Q: The target is the response regulatory domain of Vibrio parahaemolyticus LuxQ: KVLLVEDNHTNAFILKAFCTKYKMQVDWAKDGLEAMEFLKDHSYDLILMDNQLPHLGGIETTKEIRQNLKLGTPIYACTADTAQETSDAFMEAGANYVLLKPIKENALHEAFVDFK

The starting antibody Fv, numbered sequentially along each chain, is: VH: EVQLQESGPSLVKPSQTLSLTCSVTGDLIIIGYWSWIRKFPGNKLEYMGYIYVYGRTEYHPSLKSRISITRDTSKNQYYLQLNSVTTEDTATYYCARGNLRYWGQGTSVTVSS VL: DIVLTQSPATLSVTPGDSVSLSCRASQSVYIFLHWYQQKSHESPRLLIKYATQSVSGIPSRFSGSGSGTDFTLSINSVETEDFGMYFCQQSEEFPYTFGGGTKLEIK

In silico complex, binder last:
Amino acid sequence: KVLLVEDNHTNAFILKAFCTKYKMQVDWAKDGLEAMEFLKDHSYDLILMDNQLPHLGGIETTKEIRQNLKLGTPIYACTADTAQETSDAFMEAGANYVLLKPIKENALHEAFVDFK
Amino acid sequence: EVQLQESGPSLVKPSQTLSLTCSVTGDLIIIGYWSWIRKFPGNKLEYMGYIYVYGRTEYHPSLKSRISITRDTSKNQYYLQLNSVTTEDTATYYCARGNLRYWGQGTSVTVSS
Amino acid sequence: DIVLTQSPATLSVTPGDSVSLSCRASQSVYIFLHWYQQKSHESPRLLIKYATQSVSGIPSRFSGSGSGTDFTLSINSVETEDFGMYFCQQSEEFPYTFGGGTKLEIK
């Protein structure tokens, strides 16, 4: 079961379709606040965390998940920003892996294989 | 077992400030977001606003000049203040956890001289 | 603001009937549409989240369908405890808004 945290409806639809193709159940949270509410109520095997989110950004949400919810669920950050500083910030916040957008189906497939 | 409970006056005079407290058990208000909603006579519901991380807030635009949502994390309580009330603010007021999964039982507030 | 229009305003049925309640949005809310039941002197109770998802503790006779602008709450074989008000609510765009409600009453 995957929690997809993505505010762009088109990107969310594409990523949800990829996950469904690989028999993964997906909940879609459109920002970090909604993601926190899902995580209070449900358990997930993987979190796909976008960087640019309204209200609570991806890095900040990752920190909240680790520090306040105290969850160890794998978090794969998804960012269009190629700067090493962004990747480092996600890893410091507690993410497990960083994927560059646009996320290609084969990159996501390989991430699912490594996860499992 | 998340529980929310509203408390405050049931009668407020026009032009005064309405102040309500939401007491939360079974969850920590420092996590996620926490809402105030009201139901007017005639069954019309209005989402007034919410408070979230670091005390940041979002308010309904029509209320923005009069509303304040605050919190006290040590008491696990959050608050509604609505300034300059009129009879049109007469409603049942609810606090609710952000995704509206859990609601308080509601408190009826009448604005009357 | 996104306007949610519920129809019918009142639905009179006999226990055992199956019914559908409509909620239409003034613009797409995608899947961010939720259904609540409110009985007299009670707080709203979440029935269906994200248009179609079940909620723990809610009888399976309640189901939701739709996406975008047109949504339906279905109640299979209405029971006497189901009578009351039903509201839809969108969480796509702040300010979040509620529909005007449908009253489900005994015929």

A: All structures and binding outcomes here are predicted, not measured.

Q: If we swap in heavy-chain Y52F+G98M with light-chain F32M, does the binder hold onto the target any differently?

A: Yes, its predicted hold is far weaker, so the starting design remains the reference. There, heavy-chain Y52 rests against target L33 and H55, heavy-chain G98 grazes target E37, and light-chain F32 covers target W28, K30 and E34. The mutant cannot be placed reliably, so its contacts offer no explanation.

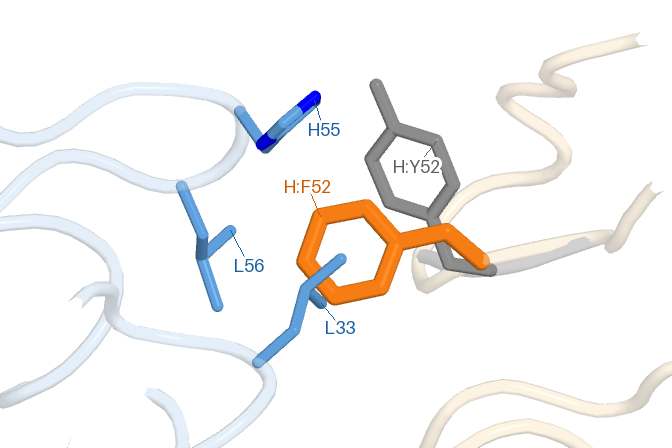
Heavy-chain Y52F overlaid on the earlier pose near target L33, H55 and L56, with the old side chain gray, the new one orange and target residues blue. These views use one predicted model apiece and draw its polar contacts as dashes; the text counts only contacts that most of the models share.

Q: Is it true that light-chain F32R would leave binding unaffected?

A: No, predicted binding rises, and this mutant becomes the reference. In CDR-L1, arginine keeps phenylalanine's packing against target W28, K30 and E34 while adding a salt bridge to E34 and a hydrogen bond to the W28 backbone. Its long stem and charged tip probably explain the gain, though contacts also shift elsewhere.

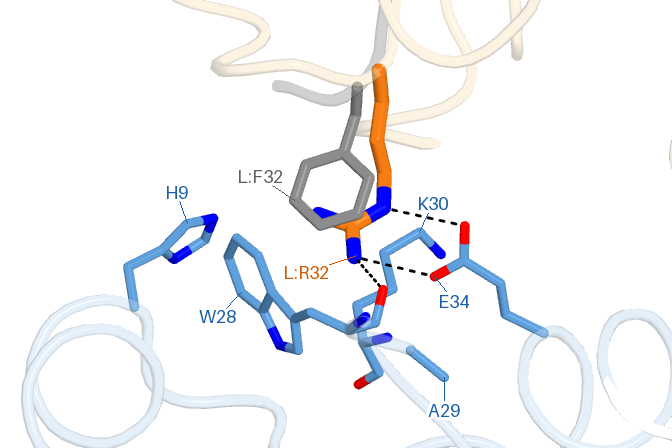
Light-chain F32R near target W28, K30 and E34.

Q: Tell me whether heavy-chain Y54K+N99S+R101K binds better or worse than the reference.

A: Better, by prediction, so all three replacements carry forward. In CDR-H3, serine trades asparagine's hydrogen bond to target D41 for backbone and side-chain bonds to target E37. Heavy-chain positions 54 and 101 only graze the target before and after. The shorter serine may suit E37, but no replacement is isolated.

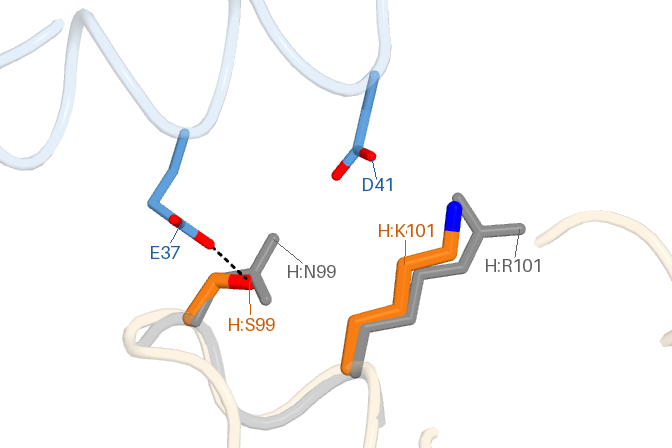
Heavy-chain N99S+R101K near target E37 and D41.

Q: Does swapping in heavy-chain R97G with light-chain R32G+Y96F change the binder's hold?

A: Yes, predicted binding falls sharply, and no dependable pose emerges. In the reference, heavy-chain R97 forms salt bridges with target E37 and D41, light-chain R32 pairs with target E34, and light-chain Y96 hydrogen-bonds to target K30. Stripping both arginines from this acidic surface is a plausible cause.

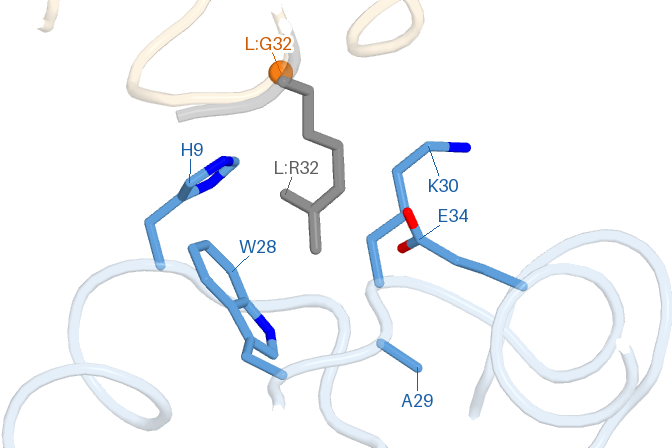
Light-chain R32G overlaid on the earlier pose near target W28, K30 and E34.

Q: Would heavy-chain Y50F with light-chain I31E+Y96D leave binding unaffected?

A: No, computed binding improves, and this becomes the reference. Heavy-chain F50 lies against target L33 as tyrosine does. Light-chain E31 packs against target W28, which isoleucine only brushes, while light-chain D96 gives up the hydrogen bond to target K30. Heavy-chain K54 also gains a salt bridge to target E60. The credit cannot be divided among the replacements.

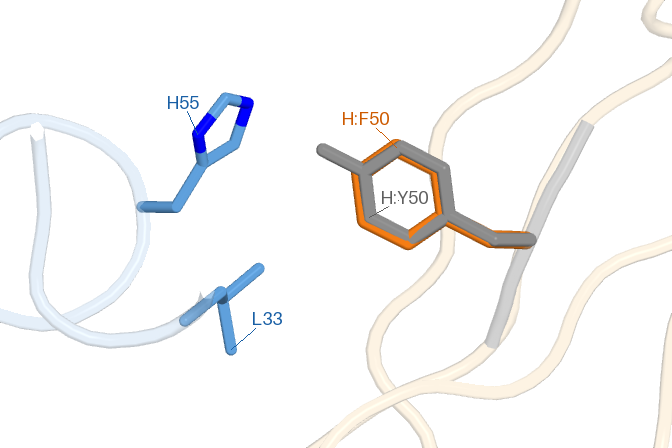
Heavy-chain Y50F near target L33 and H55.

Q: Does light-chain Y50F leave binding better or worse than the reference?

A: Neither; predicted binding looks about equal, and the reference keeps tyrosine. This CDR-L2 ring still meets target E34 and F38, but its hydrogen bond to E34 disappears, as does light-chain R32's packing there. The hydroxyl seems dispensable.

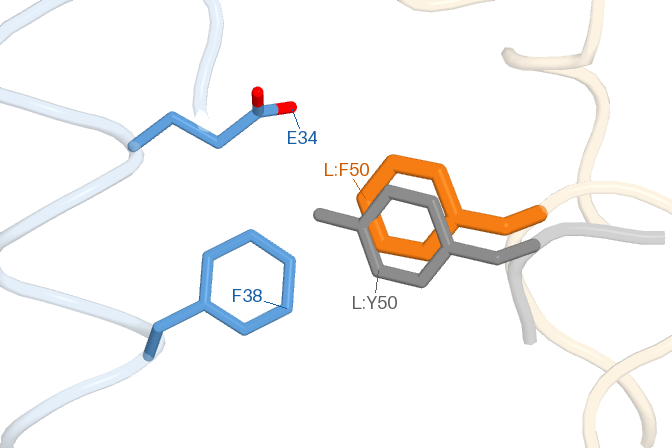
Light-chain Y50F near target E34 and F38.

Q: If we swap in light-chain R32D, does the binder hold on any differently?

A: Yes, it is predicted to hold less well. Aspartate forms a salt bridge with target K30, but loses arginine's contacts with target W28 and puts a negative charge beside target E34. Repulsion and lost packing probably outweigh the new pairing.

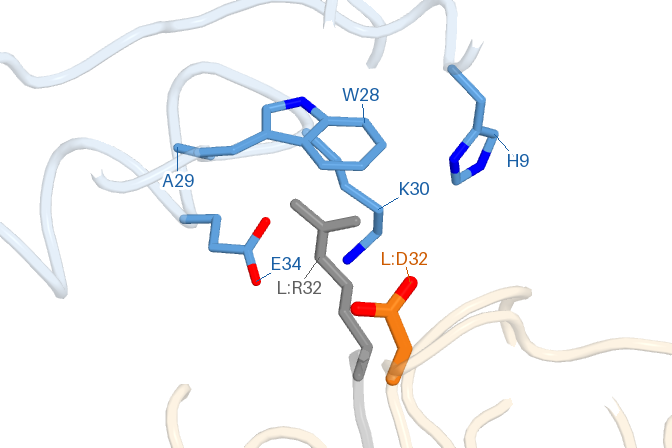
Light-chain R32D near target W28, K30 and E34.

Q: Is it true that light-chain R32P+S91M+E92D would leave binding unaffected?

A: No, predicted binding drops steeply, with no trustworthy placement of the mutant. Light-chain S91 and E92, in CDR-L3, only skim target K30 in the reference. Proline cannot reproduce arginine's bonds to target W28 and E34 and might distort CDR-L1, though the other replacements may contribute.

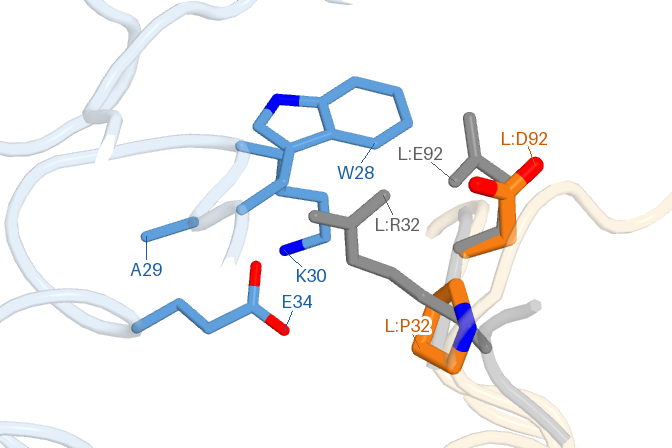
Light-chain R32P+E92D overlaid on the earlier pose near target W28, K30 and E34.

Q: Tell me whether heavy-chain I30V+K54I with light-chain Y30N binds better or worse than the reference.

A: Worse, by prediction. Heavy-chain I54, in CDR-H2, loses lysine's salt bridge to target E60, while heavy-chain position 30 stays peripheral. Light-chain N30 keeps tyrosine's contact with target H9 and adds a hydrogen bond. The lost charge pair may be responsible, but so may the lost aromatic ring.

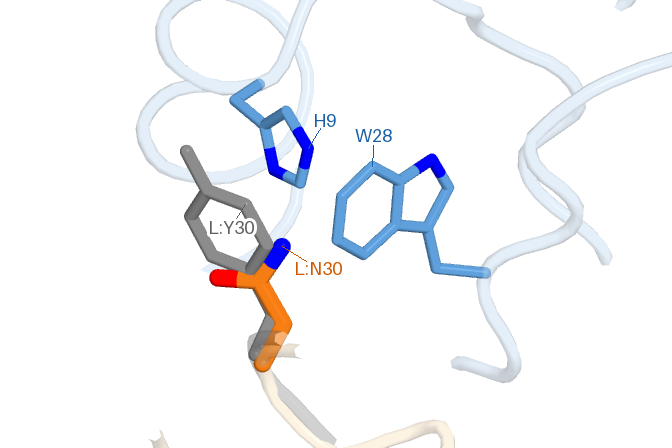
Light-chain Y30N near target H9 and W28.

Q: If we swap in heavy-chain W34Y+S99R with light-chain K49W, does the hold change?

A: Yes, the modelled hold weakens. Heavy-chain R99 reaches target F38, D41 and H42, but forfeits serine's hydrogen bonds to target E37. Light-chain W49, in the framework, loses lysine's hydrogen bond to target H42, and heavy-chain position 34 hardly meets target K40 either way. The bulkier residues may fit poorly, despite arginine's new salt bridge to D41.

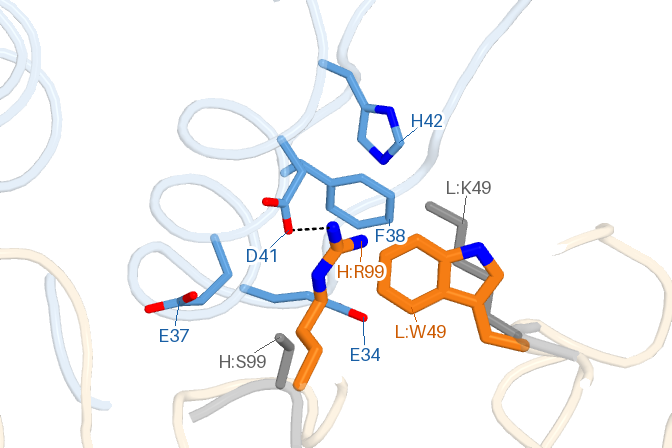
Heavy-chain S99R and light-chain K49W near target E37, F38, D41 and H42.

Q: Would heavy-chain L28K+S99N with light-chain R32Y leave binding unaffected?

A: No, binding is expected to drop greatly. Light-chain Y32 touches target K30 but loses W28 and E34. Heavy-chain N99 exchanges a hydrogen bond to target E37 for one to D41, and heavy-chain position 28 loses its faint contact with target K40. Removing arginine probably matters, although its share is uncertain.

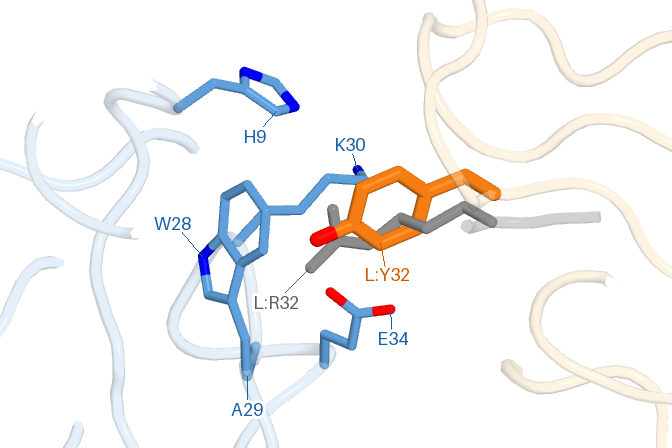
Light-chain R32Y near target W28, K30 and E34.

Q: Does heavy-chain F50Y+R56K with light-chain R32F bind better or worse than the reference?

A: Worse, in the prediction. Light-chain F32 lies against target W28 and K30 without arginine's hydrogen bond or salt bridge. Heavy-chain K56 stays positive yet loses the bridge to target E60, perhaps through shorter reach. Heavy-chain Y50 still meets target L33, so the lost polar contacts seem the likelier cause.

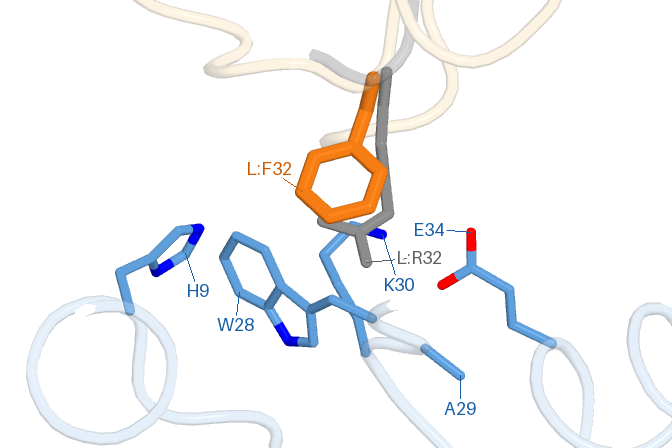
Light-chain R32F near target W28, K30 and E34.

Q: Does swapping in heavy-chain D27N+G98K with light-chain R32Y alter the hold?

A: Yes, the predicted hold is much weaker, and the pose is too uncertain to interpret. The replacements remove the charges pairing heavy-chain D27 with target K40 and light-chain R32 with target E34. Lysine at heavy-chain position 98, like methionine earlier, might also crowd the loop beside target E37.

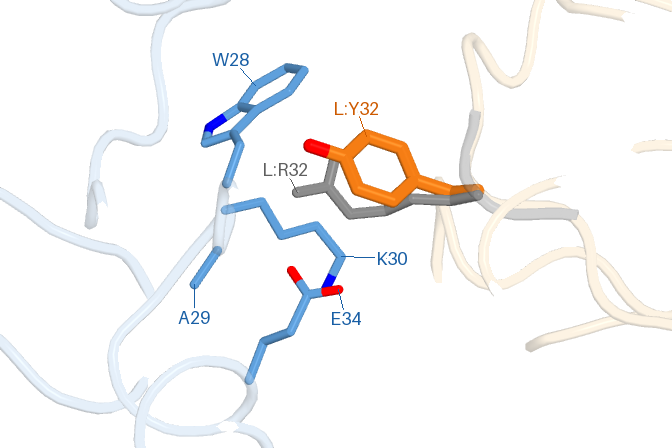
Light-chain R32Y overlaid on the earlier pose near target W28, K30 and E34.

Q: Is it true that heavy-chain G32W+F50Q with light-chain Q53Y would leave binding unaffected?

A: No, computed binding is far worse. Where glycine makes little contact, heavy-chain W32 presses against target M36, E37, K40 and L69, and light-chain Y53 gains contacts with target D27 and H42. However, heavy-chain I31 loses its hold on target K40 and L69, and heavy-chain Q50 leaves target L33. Tryptophan may displace its CDR-H1 neighbor, while polar glutamine probably suits leucine poorly.

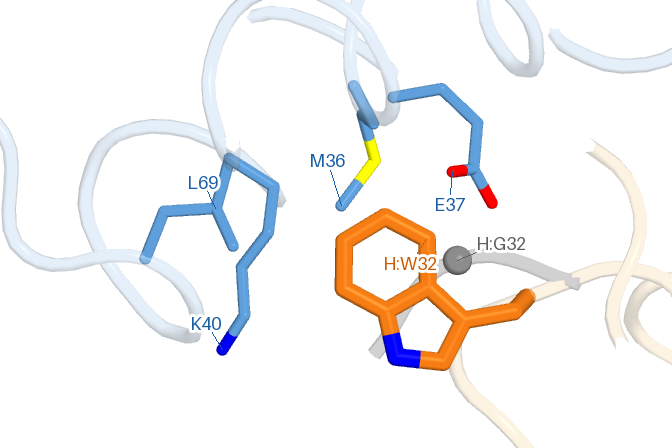
Heavy-chain G32W near target M36, E37, K40 and L69.

Q: Tell me whether heavy-chain D27P+Y52F with light-chain E31Q binds better or worse than the reference.

A: Far worse, by prediction. Heavy-chain P27 loses the salt bridge to target K40, and light-chain Q31 slips off target W28. Heavy-chain F52 keeps tyrosine's packing against target L33 and H55. The lost contacts may explain the decline, but both mutants carrying heavy-chain Y52F fare badly, so it cannot be assumed harmless.

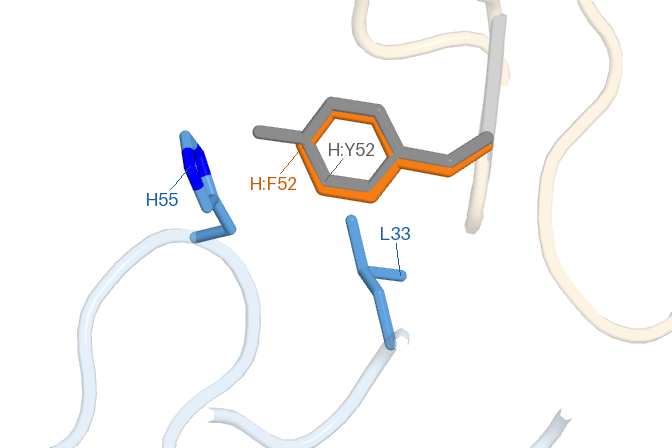
Heavy-chain Y52F near target L33 and H55.

Q: Which design comes out best overall?

A: The one carrying heavy-chain Y50F+Y54K+N99S+R101K and light-chain I31E+F32R+Y96D, predicted to bind far better than the start and with a confidently modelled interface: VH: EVQLQESGPSLVKPSQTLSLTCSVTGDLIIIGYWSWIRKFPGNKLEYMGFIYVKGRTEYHPSLKSRISITRDTSKNQYYLQLNSVTTEDTATYYCARGSLKYWGQGTSVTVSS VL: DIVLTQSPATLSVTPGDSVSLSCRASQSVYERLHWYQQKSHESPRLLIKYATQSVSGIPSRFSGSGSGTDFTLSINSVETEDFGMYFCQQSEEFPDTFGGGTKLEIK

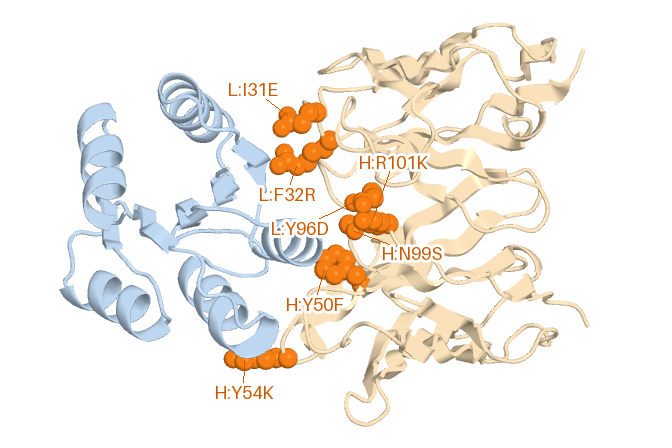
The whole final complex, with the target pale blue, the binder pale orange and side chains that differ from the start as orange spheres.

Q: What does this target want from a binder?

A: The predictions favor well-placed positive charges facing its acidic helices. The clearest case is light-chain R32, which pairs with target E34 and bonds to the target W28 backbone. With less direct evidence, they favor heavy-chain R97 at target E37 and D41, heavy-chain K54 and R56 at target E60, and acidic heavy-chain D27 at target K40.

Around those charges, the favored design has small, polar heavy-chain S99 at target E37, hydrophobic heavy-chain I31 at target L69, and aromatic heavy-chain Y33, F50 and Y52 around target L33. Either tyrosine or phenylalanine serves at light-chain position 50.

The predictions argue against a negative charge at light-chain position 32. Combined replacements also suggest keeping the existing salt bridges and avoiding bulk at heavy-chain positions 32, 98 and 99, even where it adds contacts.